# Side-chain replacements in a minibinder for a DUF4406 protein

The target is a DUF4406 domain-containing protein from an uncultured Selenomonas species.

Target sequence: MKKYYLSHPYTGNETENIASARRKKVMIQASCTDALVINPLDFFLGIDEVLTHAEVMEKAIFLLKDCDAMILCAGWQDSKGCQEEDVYAKENGIGVIPFSKWDMGACS

Starting binder sequence: NEFKEVEKIMKKFVDKPDPSEALKAISKLKNPEAQKLAKEIVSKGFKGDSVEQEVEATKKLKEEAKKN

Co-folded model of the target and the binder:
């Protein structure tokens, strides 16, 4: 079973970013029933305000480190968190797939 | 292949959600399995109101805790 990490911007528009990330997770997960889509924003809703950025990223990297690939969402170039995740994935041999290029048929 | 058409519809609306327009595009699909998948994504993924409620409730609890 493959694990895909969803790297999505959060800070600056938190409610919409959570909603957007959840839509993208549902789209991928519904088309890839024999895979697990990990959306870190599902874990951090409501508790991110009690953690520092470093603490949040430590937990996010803990999830990412064991994923088979990372799906990188639009807006990542302006997101400190996505940039950190992208650096980690590239340094650790985790494949990075832009969401815009992710193919729903890849799981069939 | 209507599953590719589902992909196009979903990618069009994923960043700018419009459930009514998405459902209109979905209704034009002829394949019942493709239509079922697309409807499932819209119904389960386009629940922005419940996300807003969760975020707002959490912020209120945090604000109340700061007043203590």
């Amino acid at each position: 079973m493959k694990k895909y990490y969803l790297s999505h911007p959060y800070t600056g528009n938190e409610t919409e970013n959570i909603a957007s990330a959840r839509r993208k997770k549902v789209m991928i997960q519904a088309s890839c029933t024999d895979a697990l889509v990990i959306n870190p924003l599902d874990f951090f809703l409501g508790i991110d305000e009690v953690l520092t950025h470093a603490e949040v990223m430590e937990k996010a990297i803990f999830l990412l480190k064991d994923c088979d690939a990372m799906i990188l969402c639009a807006g990542w170039q302006d997101s400190k968190g996505c940039q950190e995740e992208d650096v980690y994935a590239k340094e650790n041999g985790i494949g990075v797939i832009p969401f815009s290029k992710w193919d729903m048929g890849a799981c069939s | 292949n209507e599953f590719k058409e589902v992909e196009k519809i979903m990618k069009k609306f994923v960043d700018k959600p419009d459930p009514s327009e998405a459902l209109k595009a979905i209704s034009k699909l002829k394949n019942p399995e493709a239509q079922k998948l697309a409807k499932e994504i819209v119904s389960k993924g386009f629940k922005g109101d419940s996300v807003e409620q969760e975020v707002e409730a959490t912020k209120k609890l945090k604000e109340e805790a700061k007043k203590n």

Every structure and binding outcome here is a computational prediction, and none has been measured.

## A to L at position 57

Would a variant with A to L at position 57 be a stronger or weaker candidate than the starting binder? Weaker, by prediction. Binder A57, in helix 4, has no steady target contact, and the variant cannot be placed with confidence, so the contacts leave the loss unexplained. The starting binder remains the reference, the best design so far.

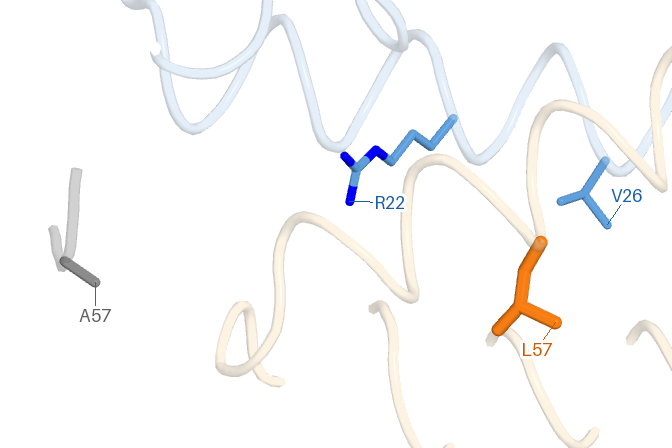
A to L at position 57 on the reference pose near target R22 and V26, with the old side chain gray, the new one orange and target residues blue. In every panel, a dashed line is a polar contact in that particular model; the text follows the consensus of the predictions, so the two can differ.

## Q to K at position 53

If we replace Q with K at position 53, do we lose affinity? No, predicted affinity is about the same. Neither side chain at this helix 4 position holds a target contact, which may be why the added charge matters little. The reference keeps Q53.

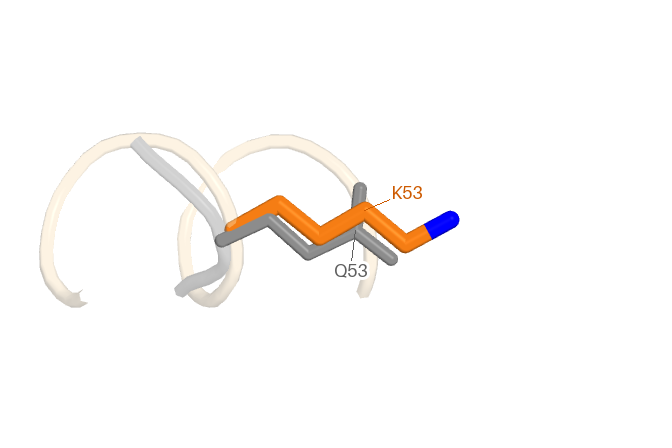
Q to K at position 53, with no target residue close enough to draw.

## E to L at position 54

Should E to L at position 54 go into affinity maturation? Yes, it is predicted to boost binding, and the variant becomes the reference. In helix 4, binder E54 forms a salt bridge with target R22 and rests on target L45. With leucine the pose shifts, and L54 lies against target R23 and V26. Valine and the hydrocarbon stem of arginine plausibly suit a nonpolar partner.

The shift also brings binder K11, D15 and V51 against target F99, K24 and V26, respectively. In helix 3, binder L37 and I41 leave target A30, and I41 also leaves target M27.

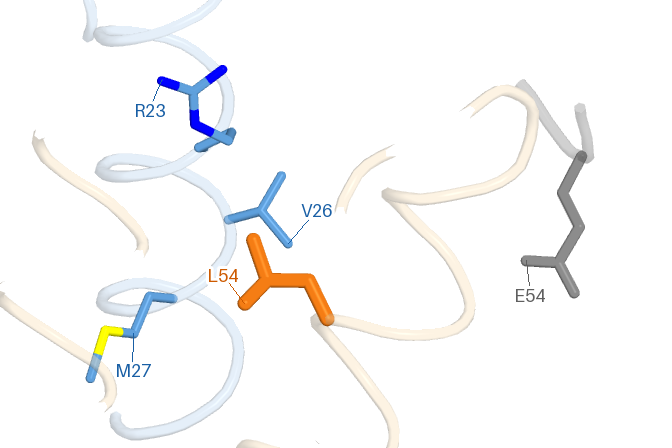
E to L at position 54 beside target R23, V26 and M27, with the old binder laid onto the new pose.

## K to I at position 62

Assuming a variant with K to I at position 62 were built, would it beat the reference? Probably not; it is predicted to fall short. In the shifted pose, binder K62 of helix 4 touches target S31 and hydrogen-bonds to the backbone of target S31 and C107. Isoleucine keeps the touch but has no amino group for those bonds, a likely cause of the loss. Target R23 also loses its backbone hydrogen bond with binder V14 and its contact with binder P17. K62 stays.

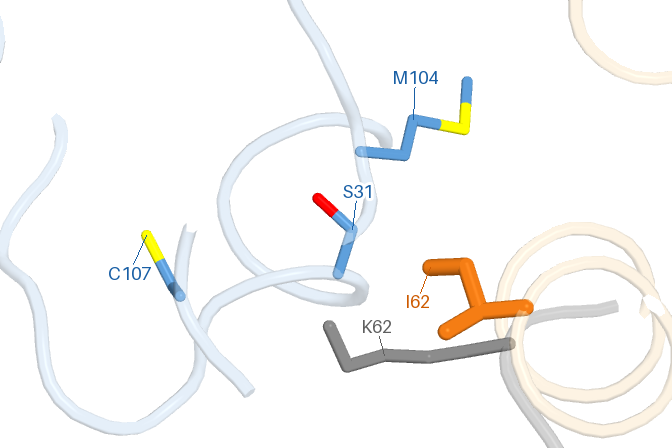
K to I at position 62 beside target S31, M104 and C107.

## V to E at position 14, L to F at 54, K to E at 59

Do V to E at position 14, L to F at 54 and K to E at 59 improve binding? No, predicted binding is far worse, and all are dropped. In the reference, binder V14 of helix 1 sits against target R23 and K24, L54 meets target R23 and V26, and K59 only grazes target A30. The variant has no reliable pose. Burying a charge at 14 or crowding a ring into 54 could be costly, but the effects cannot be separated.

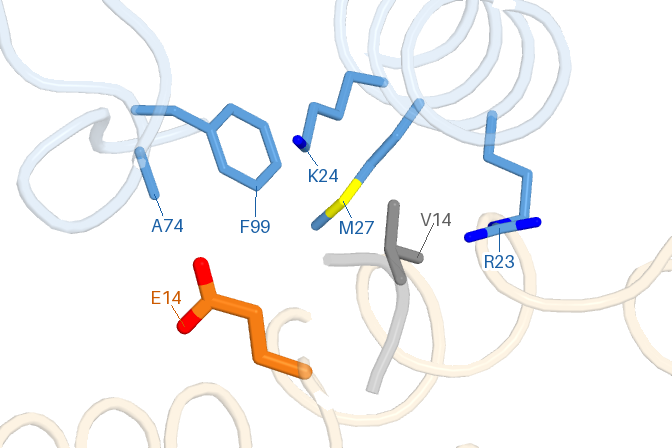
V to E at position 14 on the reference pose, near target R23, K24, M27, A74 and F99.

## V to A at position 42, G to F at 48, A to L at 57

Would V to A at position 42, G to F at 48 and A to L at 57 make a stronger or weaker candidate? Stronger, the prediction suggests, and all three enter the reference. Binder positions 42, in helix 3, and 57 have no steady target contact before or after. Loop residue G48 has none either, but F48 reaches target R23, and aromatic rings often pair well with arginine. That may help, though no replacement can be credited alone. L57, unfavorable by itself in the starting binder, is tolerated in this setting.

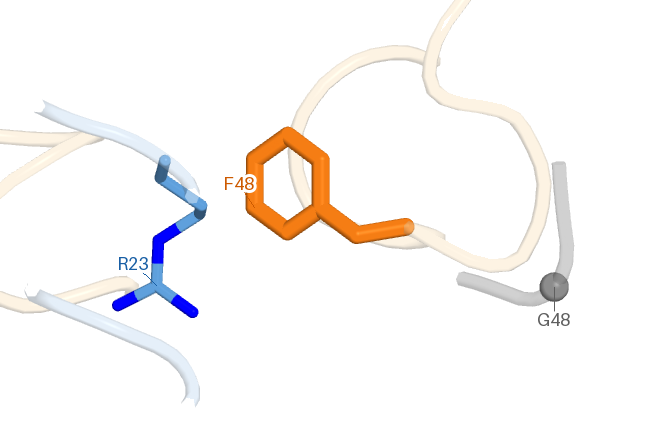
G to F at position 48 beside target R23, with the old binder laid onto the new pose.

## F to M at position 13

If we replace F with M at position 13, do we lose affinity? No, predicted affinity rises greatly, and this variant becomes the reference. Both side chains at this helix 1 position merely brush target R23, so the contacts do not explain the gain. Flexible methionine might settle more easily within the binder than a rigid ring does.

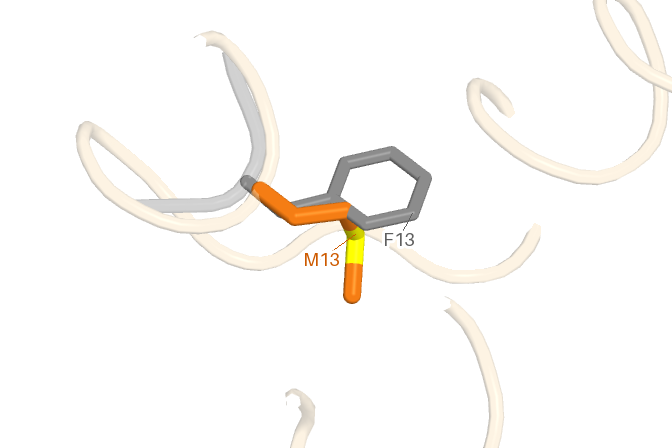
F to M at position 13, with no target residue close enough to draw.

## T to L at position 58

Should T to L at position 58 be carried forward? No, it is predicted to undermine binding severely. Binder T58, in helix 4, nestles against target M27, A30 and S31, while the leucine variant has no dependable pose. The site probably lacks room for a longer side chain.

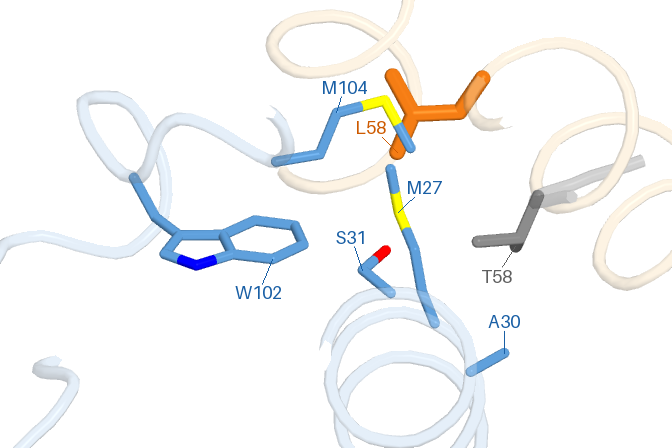
T to L at position 58 on the reference pose, near target M27, A30, S31, W102 and M104.

## V to A at position 14

Would a variant with V to A at position 14 beat the reference? Probably not; it is predicted to fall far short, so V14 stays. Binder V14 now rests on target R23, K24 and M27. Alanine keeps the backbone hydrogen bond to R23 but loses all of that packing, which suggests that valine's two methyl groups fill an important space.

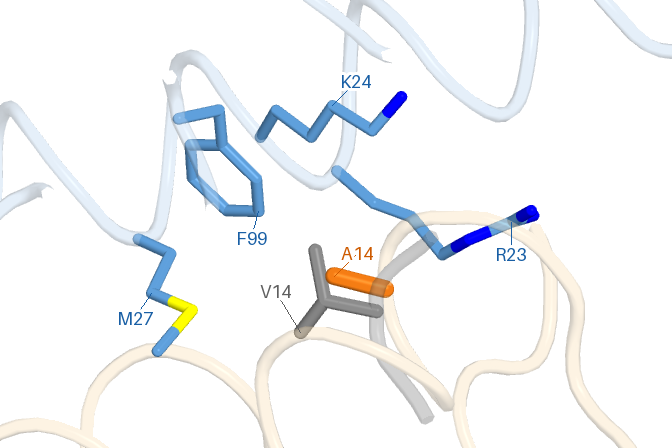
V to A at position 14 beside target R23, K24, M27 and F99.

## E to Q at position 7, G to F at 45, T to L at 58

Does combining E to Q at position 7, G to F at 45 and T to L at 58 improve binding? No, modelled binding is far worse, and the reference stands. Binder E7, in helix 1, touches target M104 and hydrogen-bonds to its backbone, despite lying near the like charge of target D103. Binder G45 has no steady target contact, and T58 meets target M27, A30 and S31. The variant yields no trustworthy pose. Since L58 does the same alone, we cannot tell whether removing the charge at 7 is useful.

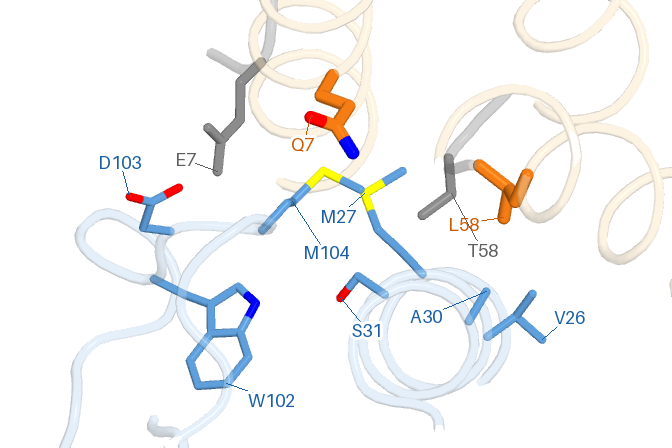
T to L at position 58 and E to Q at 7, with target V26, M27, A30, S31, W102, D103 and M104.

## L to I at position 29

Would L to I at position 29 make a stronger or weaker candidate? Neither; the two are predicted to be about equivalent. This binder loop position holds no target contact with either of these similar nonpolar side chains. The reference keeps L29.

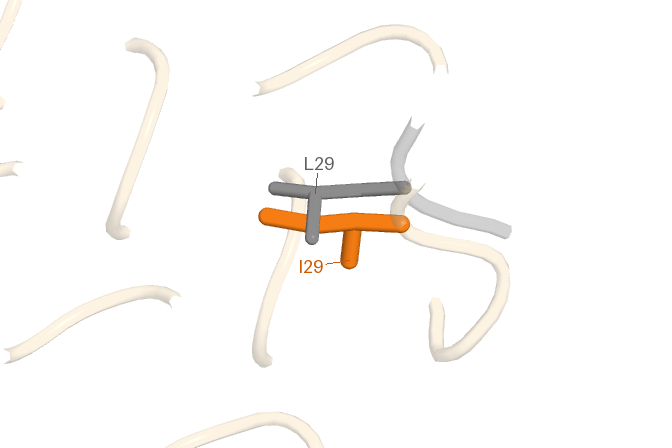
L to I at position 29, with no target residue close enough to draw.

## G to F at position 45

If we make only G to F at position 45, do we lose affinity? Yes, predicted affinity falls sharply, so G45 stays. This binder glycine has no steady target contact, yet the variant cannot be positioned reliably. At the end of helix 3, glycine may allow a backbone turn or tight fit that phenylalanine cannot, although the contacts do not establish this.

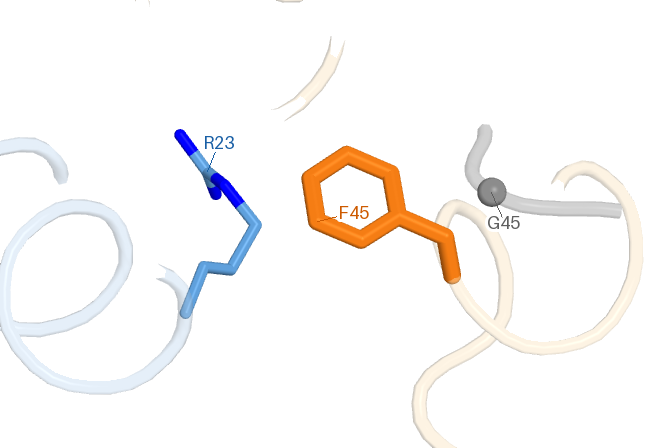
G to F at position 45 near target R23.

## M to W at position 10

Should M to W at position 10 be adopted? No, it is expected to weaken binding greatly. Both side chains at this helix 1 position lie against target M27. With tryptophan, however, binder D15 loses its backbone hydrogen bonds with target S20 and R23, and binder P17 leaves R23, while D15 gains contact with target F99. The bulky ring may push the helix out of its close fit.

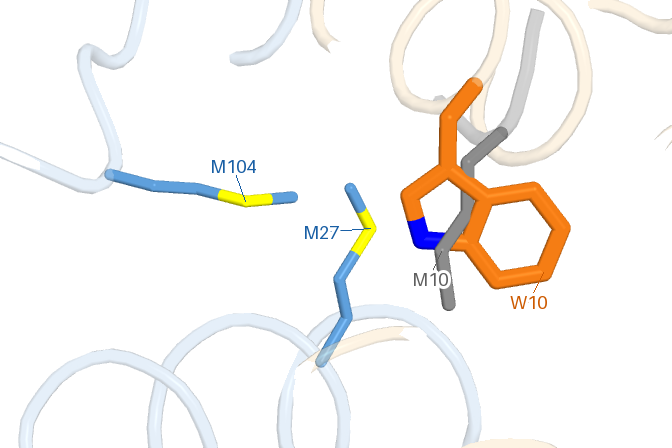
M to W at position 10 beside target M27 and M104.

## E to A at position 52

If built, would a variant with E to A at position 52 outdo the reference? Probably not; it is predicted to be far weaker and is set aside. Binder E52, in helix 4, has no steady target contact, and alanine only skims target V26. Elsewhere, binder F48 gains contact with target R22, and binder V51 and V55 with target M27. Helix 1 pays a price, losing the salt bridge from K4 to target D103, the packing of K11 on target F99 and the backbone hydrogen bond from D15 to target S20. The loss therefore seems indirect.

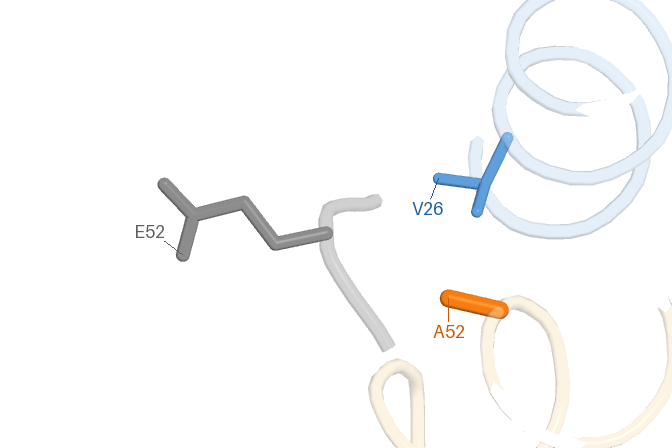
E to A at position 52 near target V26, with the old binder laid onto the new pose.

## V to A at position 14, S to E at 27, D to K at 49

Do V to A at position 14, S to E at 27 and D to K at 49 improve binding? No, computed binding is far worse, and none is kept. Binder positions 27, in helix 2, and 49, in a loop, make no steady target contact either way. Binder A14 forms backbone hydrogen bonds with target S20 and R23, but again lacks valine's packing on target R23, K24 and M27. Given its effect alone, A14 could account for the loss.

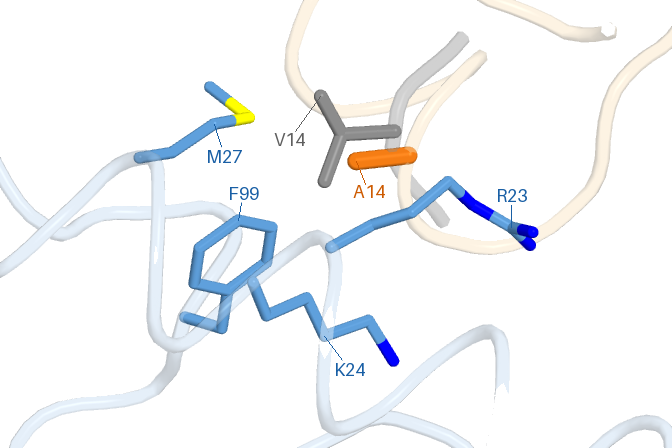
V to A at position 14 with target R23, K24, M27 and F99.

## P to W at position 17

Would P to W at position 17 make a stronger or weaker candidate? Weaker, by prediction, so P17 stays. This proline in the binder loop after helix 1 leans on target R23, whereas tryptophan finds no lasting contact. Binder D15 also loses its backbone hydrogen bonds with target S20 and R23, suggesting that proline's rigid ring helps hold this stretch in place.

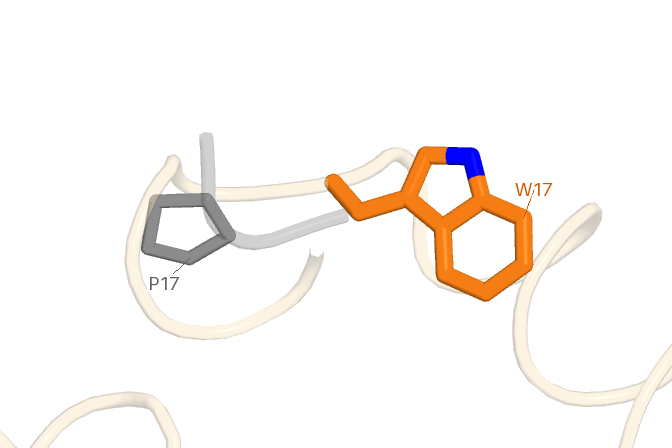
P to W at position 17, with the old binder laid onto the new pose and no target residue close enough to draw.

## D to A at position 15, P to G at 17, V to I at 55

If we make D to A at position 15, P to G at 17 and V to I at 55, do we lose affinity? Yes, predicted affinity drops steeply, and the reference is unchanged. Binder A15 keeps the backbone hydrogen bond to target S20, but loses the one to target R23, along with aspartate's salt bridge and packing with target K24. Binder G17 hardly reaches R23, where proline rests firmly. Binder I55 adds target V26 to valine's contact with target A30. The losses around R23 and K24 plausibly dominate, but no replacement is isolated.

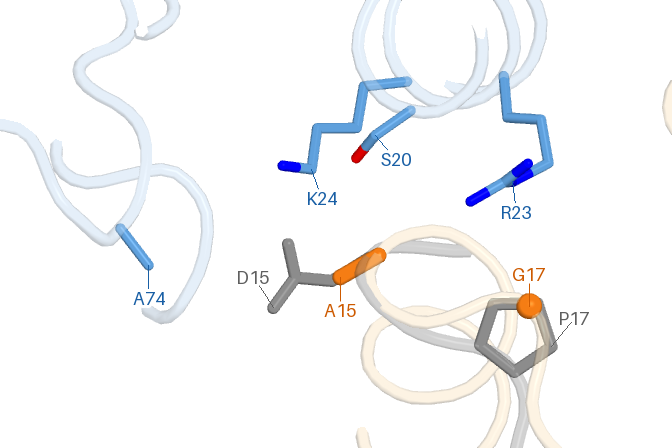
D to A at position 15 and P to G at 17, with target S20, R23, K24 and A74.

## What the predictions favor

The best design carries F to M at position 13, V to A at 42, G to F at 48, E to L at 54 and A to L at 57. It has a confidently modelled interface and is predicted to bind far better than the starting binder.

Final binder sequence: NEFKEVEKIMKKMVDKPDPSEALKAISKLKNPEAQKLAKEIASKGFKFDSVEQLVELTKKLKEEAKKN

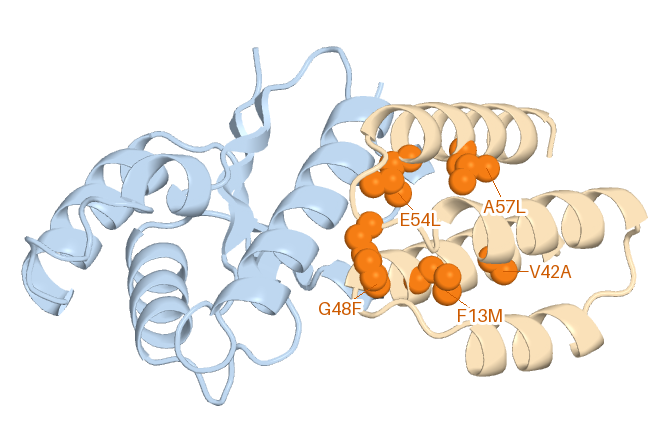
The final complex, with the target pale blue, the binder pale orange and side chains that differ from the start as orange spheres.

The predictions favor closely fitted, mostly nonpolar side chains along the target helix bearing R23, V26, M27 and A30. In the binder, that means methionine at 10, valine at 14, leucine at 54 and compact threonine at 58, with V51 and V55 alongside. Methionine is strongly preferred to phenylalanine at 13 despite little contact, while the F48 contact with target R23 is not a steady feature of the final model.

Polar contacts surround this patch. Binder D15 pairs with target K24, supported by P17 against target R23, and binder K4 pairs with target D103. Binder E7, K11 and K62 hydrogen-bond to backbone near the target's C-terminus, and K62 also to that of target S31.

The predictions argue against added bulk at binder positions 10, 17, 45 and 58, shrinking V14, or trading away the amino group of K62. They also favor keeping binder E52, which, like G45, matters without any steady target contact.